Researcher: What is the target?

Modeller: It is a bacterial HIT domain-containing protein, possibly a single domain of it. The site spans a helix near the N-terminus, several strands and neighbouring loops. All structures and binding outcomes here come from computation, not measurement.

Researcher: The target sequence is: MVENVCVFCAIVSGNAPASVVHSEEDLIVFCDLNPITRGHLLVVPKAHSVGLADLPEATGQRLFGTGQRMAAALRRSGLPCDGVNLLLADGEAAGQTVFHVHLHVIPRHAGDPLRFHTGQRGASRSDLDAVAGLVSAVL

The starting binder, a nanobody, is: QVQLVESGGGLVQAGGSLRLSCAASGISILYFILAWYRQDPGKQRALVARITTDGTTKYDDSVKGRFTISRDNAKNTVHLQMNSLKPEDTAVYYCNARGDMIFHDYWGQGTQVTVSS

Folding the sequences together gives this model.
């Protein structure tokens, strides 16, 4: 049912094509269909979790650990890889477009096309302390 | 080179229909949220319709029941069926494709829709 509307569920069940790099009990790794750089991978839980709130904590731990192993494999692969970004979008506001949790593993090299545009600016110590207080109060 | 190319615009009488098409090349739209926007002279682009990767749609209130967005992942296209057209639907319509993490935000060049009374 979900595999009919979720492309990642269809890949997990073998009902959509993917270039699979690795599969384990609760995770699969395959190449992004529109890679930012050559070797751009997706680490994907086999169970359909829409976002981080739906994702079991133990699966999230394995998701990150598998991302670490894929980054190491990319550095040894002969693909251009002088660094790696691990990126995850949780929610439409963060730019999530496939609503099935996935961790991007993106090999980087000098001159590659990825750029981040931000409105980065400094903050006062008092504002940072206030933010820290708000977040810590609800842990 | 990534391109989005719109077609199907033109002049039509009020009450008529048009079908806009947008063909993508240089990417697969499969993981993209797709949308149609309109732009009136002197205004910012406004969302008309969007369709997510799982087929969920959203429409501006002024077009609900008259316009239908659809995607054809196999042909790498997105469409807007525009029925019961009104003079106030006159605008330039733009195709938009938005990739994960907003890394890939692509726009077509626009197609004119003109609805005469």

Numbering runs sequentially along each chain, without an antibody scheme. Edited residues are the binder's, and their contact partners are the target's. What happens with tyrosine 31 to alanine, isoleucine 33 to tyrosine and glycine 99 to valine?

Modeller: Tyr31 in CDR1 rests against Val7, Phe8, Leu33 and Val98, Ile33 meets Thr97, and Gly99 in CDR3 grazes Gly95 and Thr97. This candidate is predicted to bind far more weakly, with no reliable placement. Losing the ring and crowding Thr97 could both contribute.

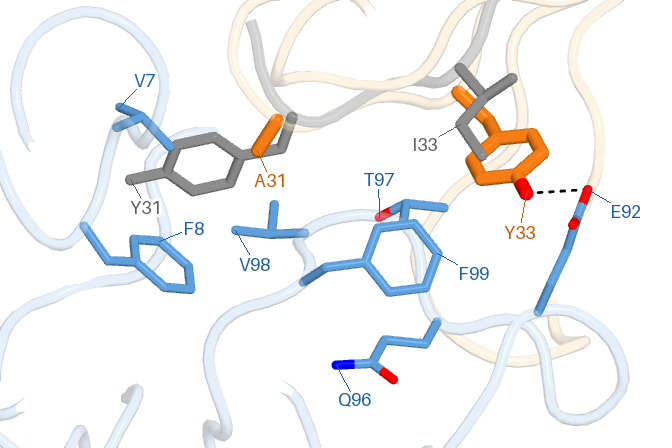
Tyrosine 31 to alanine and isoleucine 33 to tyrosine near Val7, Phe8 and Thr97, with old side chains gray, new ones orange and target residues blue. The close-ups each come from a single predicted structure, whose polar contacts are dashed; the text counts only contacts that most of the models share.

Researcher: What about arginine 98 to lysine, in CDR3?

Modeller: Arg98 only brushes Thr97. The edit is predicted to be harmless, without a gain. Lysine keeps the charge and the light contact, and the starting design remains the current lead.

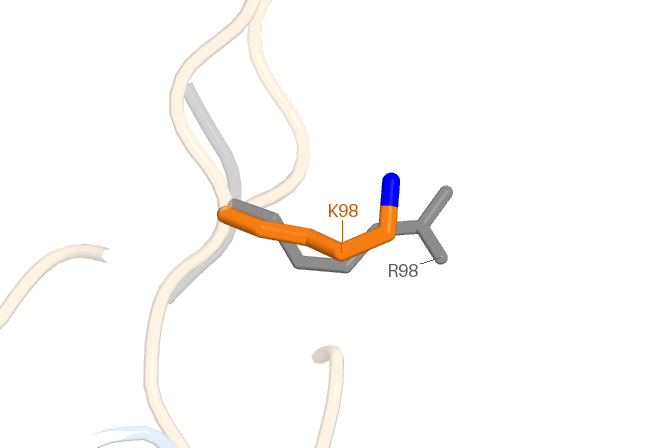
Arginine 98 to lysine, with no target residue close enough to draw.

Researcher: And isoleucine 102 to asparagine?

Modeller: Ile102 in CDR3 lies against Gly95. The candidate is predicted to bind more tightly and becomes the current lead. Asparagine scarcely reaches Gly95, but the binder's His104 gains a hydrogen bond to the Asn34 backbone, so the loop may settle more favorably.

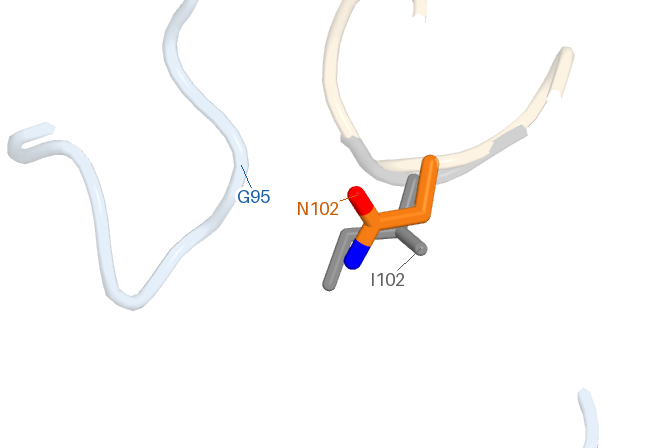
Isoleucine 102 to asparagine beside Gly95.

Researcher: How does glycine 55 to glutamine fare?

Modeller: Gly55 in CDR2 has no lasting contact. Predicted affinity is about unchanged, and glutamine finds no steady partner either. The edit is not kept.

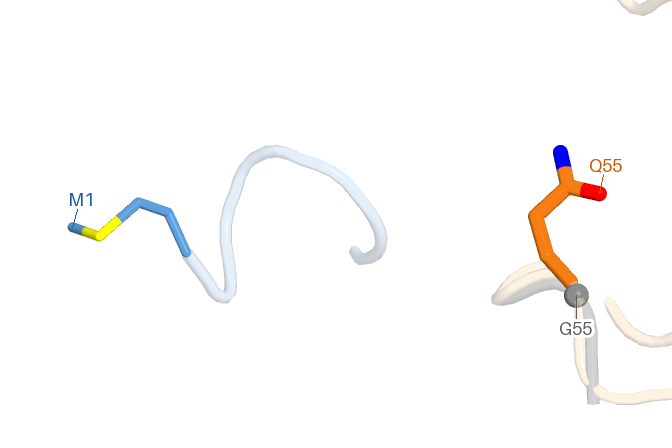
Glycine 55 to glutamine near Met1.

Researcher: What of isoleucine 33 to leucine, where the old side chain meets Thr97?

Modeller: It is predicted to be tolerated, but is not adopted. Leucine, similarly sized and hydrophobic, covers the same threonine.

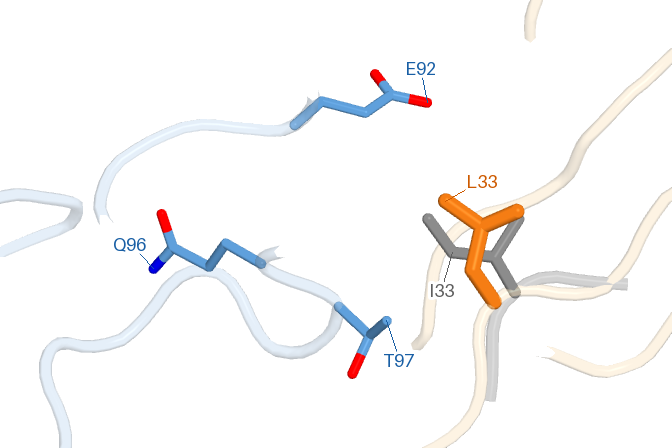
Isoleucine 33 to leucine near Glu92, Gln96 and Thr97.

Researcher: And serine 28 to histidine?

Modeller: Ser28 in CDR1 touches Leu33, and its backbone hydrogen-bonds to Asn34. Expected affinity hardly moves, so serine stays. Histidine adds packing against Asn34 and retains the bond, which needs no particular side chain.

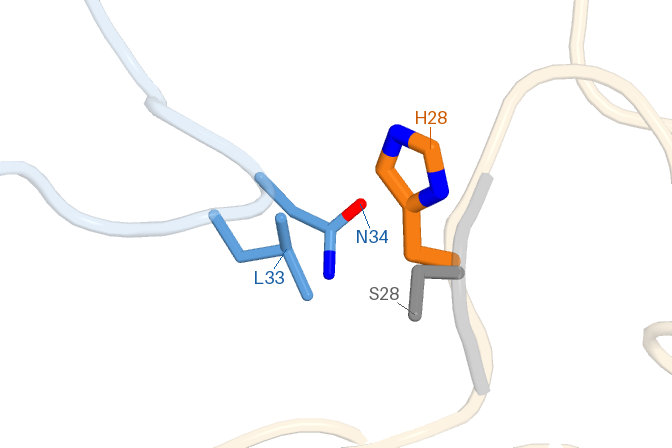
Serine 28 to histidine beside Leu33 and Asn34.

Researcher: What about leucine 30 to valine with phenylalanine 103 to methionine?

Modeller: Leu30 contacts Val7 and Leu33, while Phe103 in CDR3 sits among Ile36, Leu87, Leu114 and Phe116. The pair is predicted to be harmless, though it is not carried forward. Valine keeps both partners and methionine loses only Leu87, so both hydrophobic patches seem adequately covered.

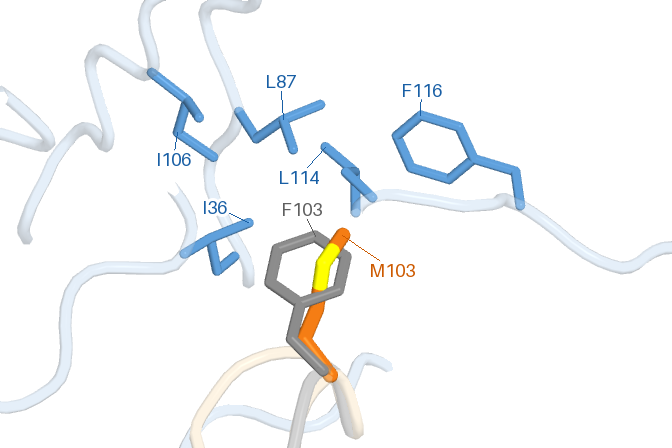
Phenylalanine 103 to methionine among Ile36, Leu87, Leu114 and Phe116.

Researcher: And leucine 30 to phenylalanine, isoleucine 51 to phenylalanine and phenylalanine 103 to valine?

Modeller: Leu30 and Phe103 cover those same patches, and Ile51 has no steady partner. The candidate is predicted to bind much worse, and its position on the target is uncertain. Valine may be too short, or the new rings too bulky.

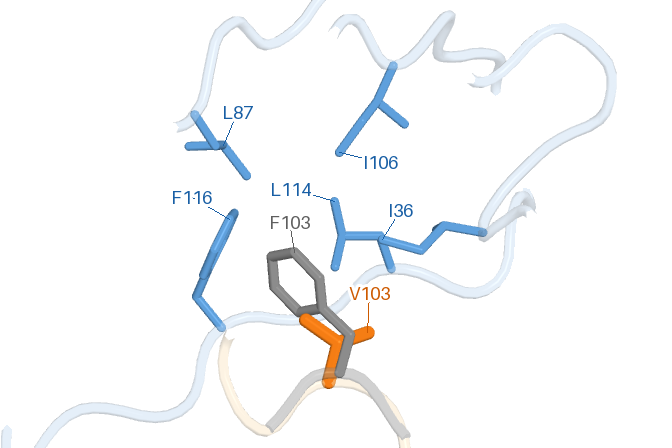
Phenylalanine 103 to valine among Ile36, Leu87, Leu114 and Phe116.

Researcher: What does phenylalanine 103 to tyrosine do in that hydrophobic patch?

Modeller: It is expected to reduce affinity. Tyrosine keeps the same neighbours, but the binder's Met101 loses Leu88 and Ala89, and the binder's His104 loses its bond to Asn34. A hydroxyl probably suits these nonpolar surroundings poorly and shifts the loop.

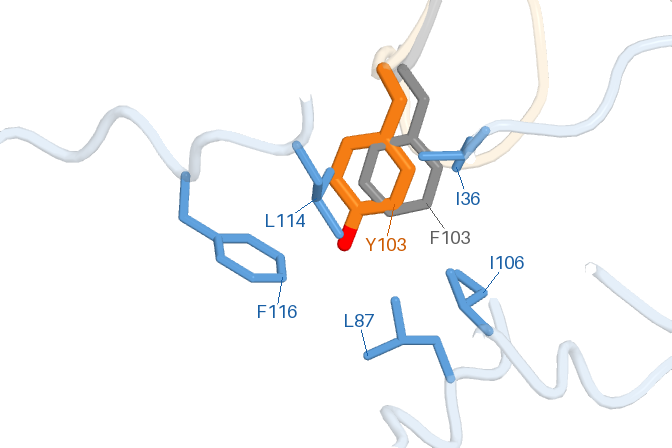
Phenylalanine 103 to tyrosine among Ile36, Leu87, Leu114 and Phe116.

Researcher: How about tyrosine 31 to phenylalanine, glycine 55 to tyrosine and aspartate 100 to leucine?

Modeller: Tyr31 lies by Val7 and Phe8, Gly55 is free, and Asp100 hydrogen-bonds to the Thr97 backbone and the target's His102 and His104. The combination is predicted to be very damaging. Phe31 keeps the ring contacts and Tyr55 reaches Val5, but leucine cannot make aspartate's bonds. That loss is a likely cause, though it is not isolated.

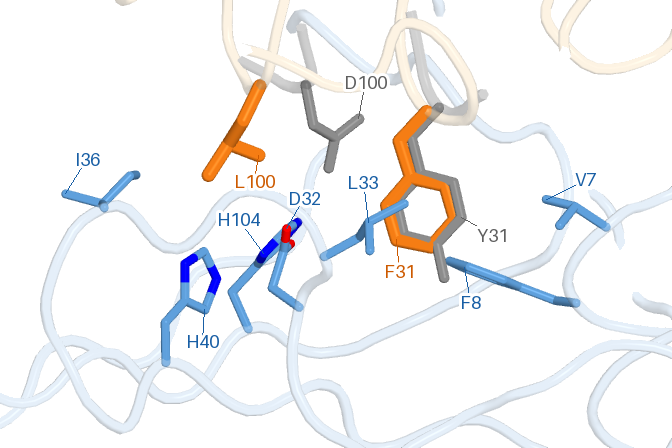
Tyrosine 31 to phenylalanine and aspartate 100 to leucine near the target's Val7, Phe8 and His104.

Researcher: And serine 28 to arginine, aspartate 54 to glycine and glycine 99 to tyrosine?

Modeller: Ser28 meets Leu33 and Asn34, Asp54 skims Asn4 and Val5, and Gly99 skims Gly95 and Thr97. The candidate is predicted to bind worse. Arg28 preserves the contacts, Gly54 still grazes Val5, and Tyr99 hydrogen-bonds to Asp32 and touches the target's His104. The binder's Thr52 loses Phe99, but the contacts offer no clear explanation.

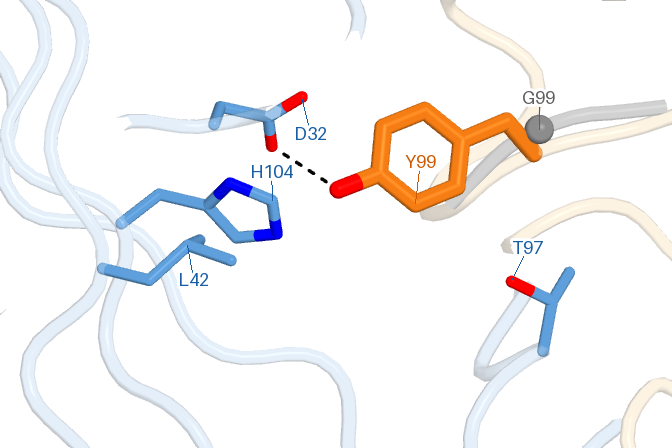
Glycine 99 to tyrosine near the target's Asp32, Leu42, Thr97 and His104.

Researcher: What about tyrosine 31 to asparagine with methionine 101 to tyrosine?

Modeller: Tyr31 covers the Val7 and Phe8 patch. Met101 nestles against Leu87, Leu88, Ala89 and the target's His104, its backbone bonded to that of Gly95. The candidate is predicted to bind far more weakly, and no dependable arrangement emerges. Both edits add polarity at largely nonpolar contacts, so either could be responsible.

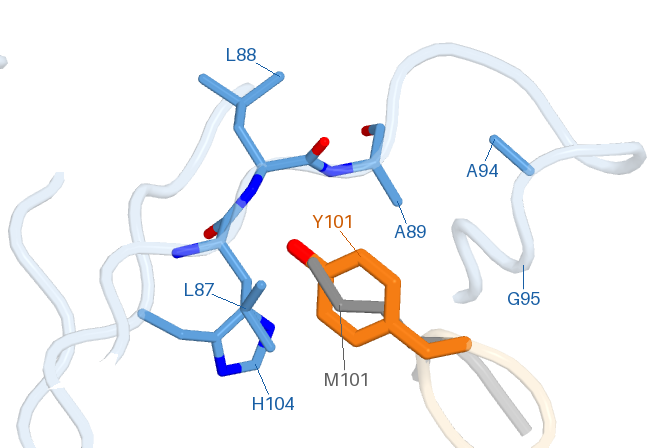
Methionine 101 to tyrosine near Leu87, Leu88, Ala89 and Gly95.

Researcher: And threonine 52 to tyrosine with methionine 101 to phenylalanine?

Modeller: Thr52 in CDR2 touches Phe99, and Met101 occupies the pocket by Leu87. Together the edits are expected to enhance affinity, and this becomes the current lead. Tyr52 lies against Glu92 and hydrogen-bonds to it, while Phe101 keeps methionine's contacts. The new bond plausibly helps, but neither edit appears alone.

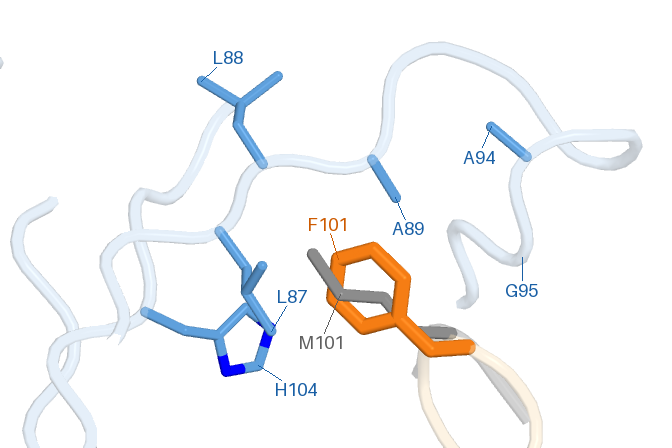
Methionine 101 to phenylalanine near Leu87, Leu88, Ala89 and Gly95.

Researcher: What about glycine 99 to methionine, at that light contact with Gly95 and Thr97?

Modeller: It is predicted to be harmful. Methionine reaches Ile36, but the binder's His104 loses both Ile36 and Asn34. Since the valine and tyrosine candidates also fare poorly, the loop may need glycine's small size or flexibility.

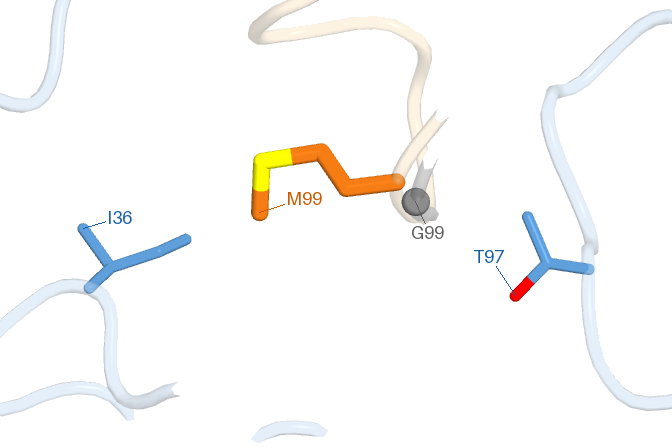
Glycine 99 to methionine near Ile36 and Thr97.

Researcher: And isoleucine 33 to glutamine with aspartate 100 to glycine?

Modeller: Ile33 rests on Thr97, and Asp100 bonds to Thr97 and both target histidines. The pair is expected to reduce affinity sharply. Gln33 gains a hydrogen bond to Glu92, but glycine abandons aspartate's whole network, probably the greater loss.

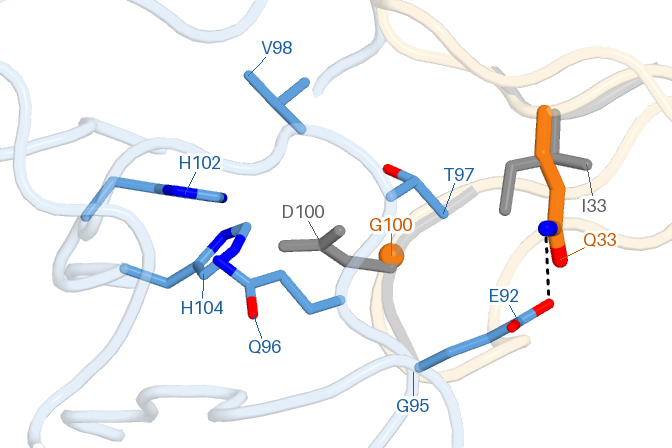
Aspartate 100 to glycine and isoleucine 33 to glutamine near the target's Glu92, Thr97, His102 and His104.

Researcher: How does tyrosine 31 to phenylalanine fare with phenylalanine 101 to tyrosine?

Modeller: Tyr31 covers its usual patch, now including Leu42, and Phe101 fills the Leu87 pocket. This candidate is predicted to bind much worse. Phe31 adds Ile11 and Phe30, while Tyr101 bonds to the Leu88 and Ala89 backbones but leaves the target's His104. The binder's His104 also loses packing. Either hydroxyl change could matter, and the added contacts do not compensate.

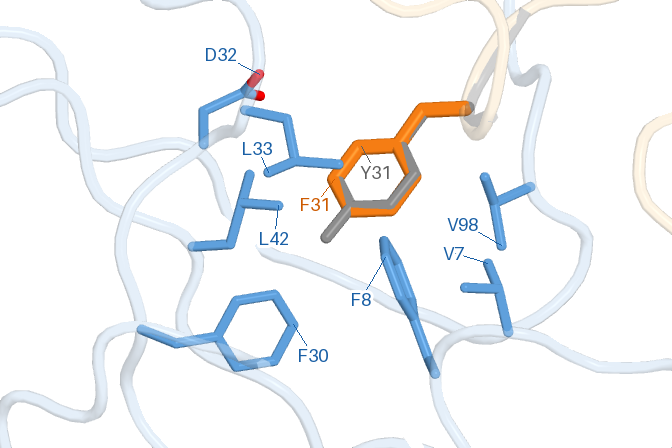
Tyrosine 31 to phenylalanine among Val7, Phe8, Phe30 and Leu33.

Researcher: What of tyrosine 31 to asparagine, aspartate 100 to alanine and phenylalanine 101 to isoleucine?

Modeller: These residues hold the Phe8 patch, the target's histidine pair and the Leu87 pocket, respectively. The set is predicted to be highly damaging. Asn31 retains only the backbone bond to Thr97, Ala100 forms no hydrogen bonds, and Ile101 loses Leu88 and Ala89. The harm may well be shared.

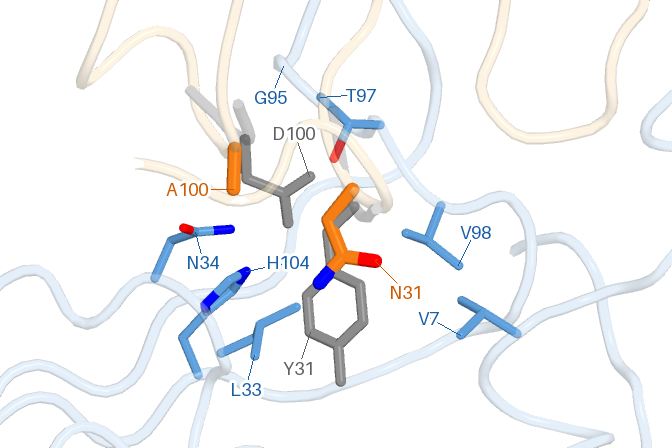
Tyrosine 31 to asparagine and aspartate 100 to alanine near the target's Val7, Leu33, Thr97 and His104.

Researcher: And serine 28 to asparagine, phenylalanine 101 to methionine and histidine 104 to glycine?

Modeller: Ser28 meets Leu33 and Asn34, and Phe101 sits by Leu87. The binder's His104 touches Ile36 and Asn34, bonding to the latter's backbone. The edits are predicted to be advantageous, and all are kept. Asn28 and Met101 preserve their predecessors' contacts, while Gly104 has no steady partner. The binder's Phe103 trades Phe116 for Ile106, and Asp100 regains packing on His102. Glycine may let the loop settle, but no single edit can be credited.

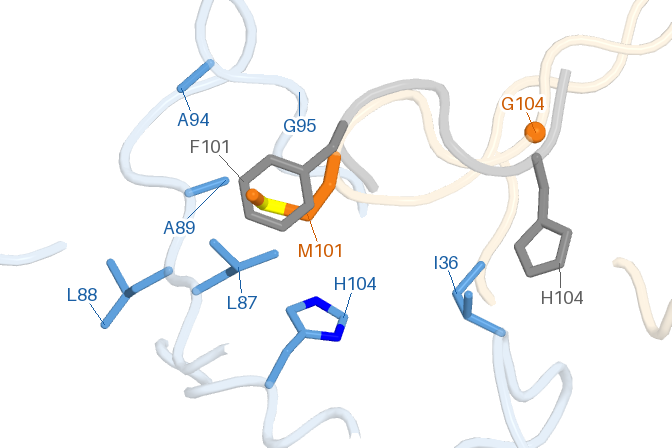
Phenylalanine 101 to methionine and histidine 104 to glycine near Ile36, Leu87, Leu88 and Ala89.

Researcher: Which design is best overall?

Modeller: That last candidate, which is predicted to bind far more tightly than the start, with a confidently modelled interface. It carries Asn28, Tyr52, Asn102 and Gly104, with the original Met101 restored.

Its sequence is: QVQLVESGGGLVQAGGSLRLSCAASGINILYFILAWYRQDPGKQRALVARIYTDGTTKYDDSVKGRFTISRDNAKNTVHLQMNSLKPEDTAVYYCNARGDMNFGDYWGQGTQVTVSS

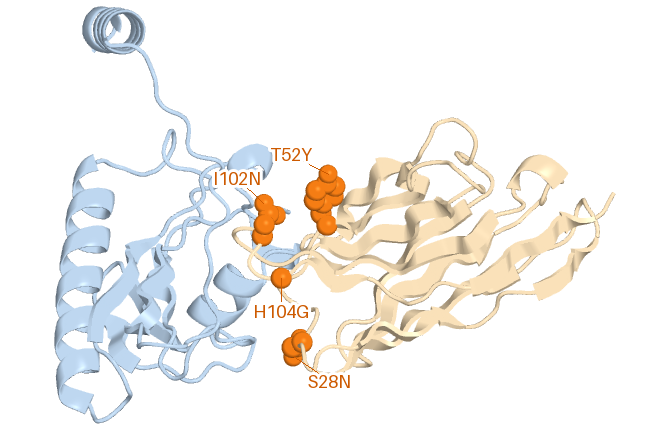
The final complex, with the target pale blue, the binder pale orange and side chains differing from the start as orange spheres.

Researcher: So what does this target want from a binder?

Modeller: The predictions favor the binder's Tyr31 against the target's Val7, Phe8, Leu33 and Val98, and its Asp100 bonding to the target's Thr97, His102 and His104. Every candidate replacing either fares much worse, although always with other edits present.

They also favor nonpolar side chains on the binder: methionine or phenylalanine at 101 for the Leu87 pocket, the same at 103 for the Ile36 and Leu114 patch, and medium aliphatic residues at 30 and 33. The best design pairs Tyr52 and Arg98 with the target's Glu92, and has asparagine at 102 and glycine at 104. Position 28 appears permissive.

The predictions argue against enlarging the binder's Gly99, placing tyrosine at 103 and probably at 101, or assuming that extra contacts alone make a better design.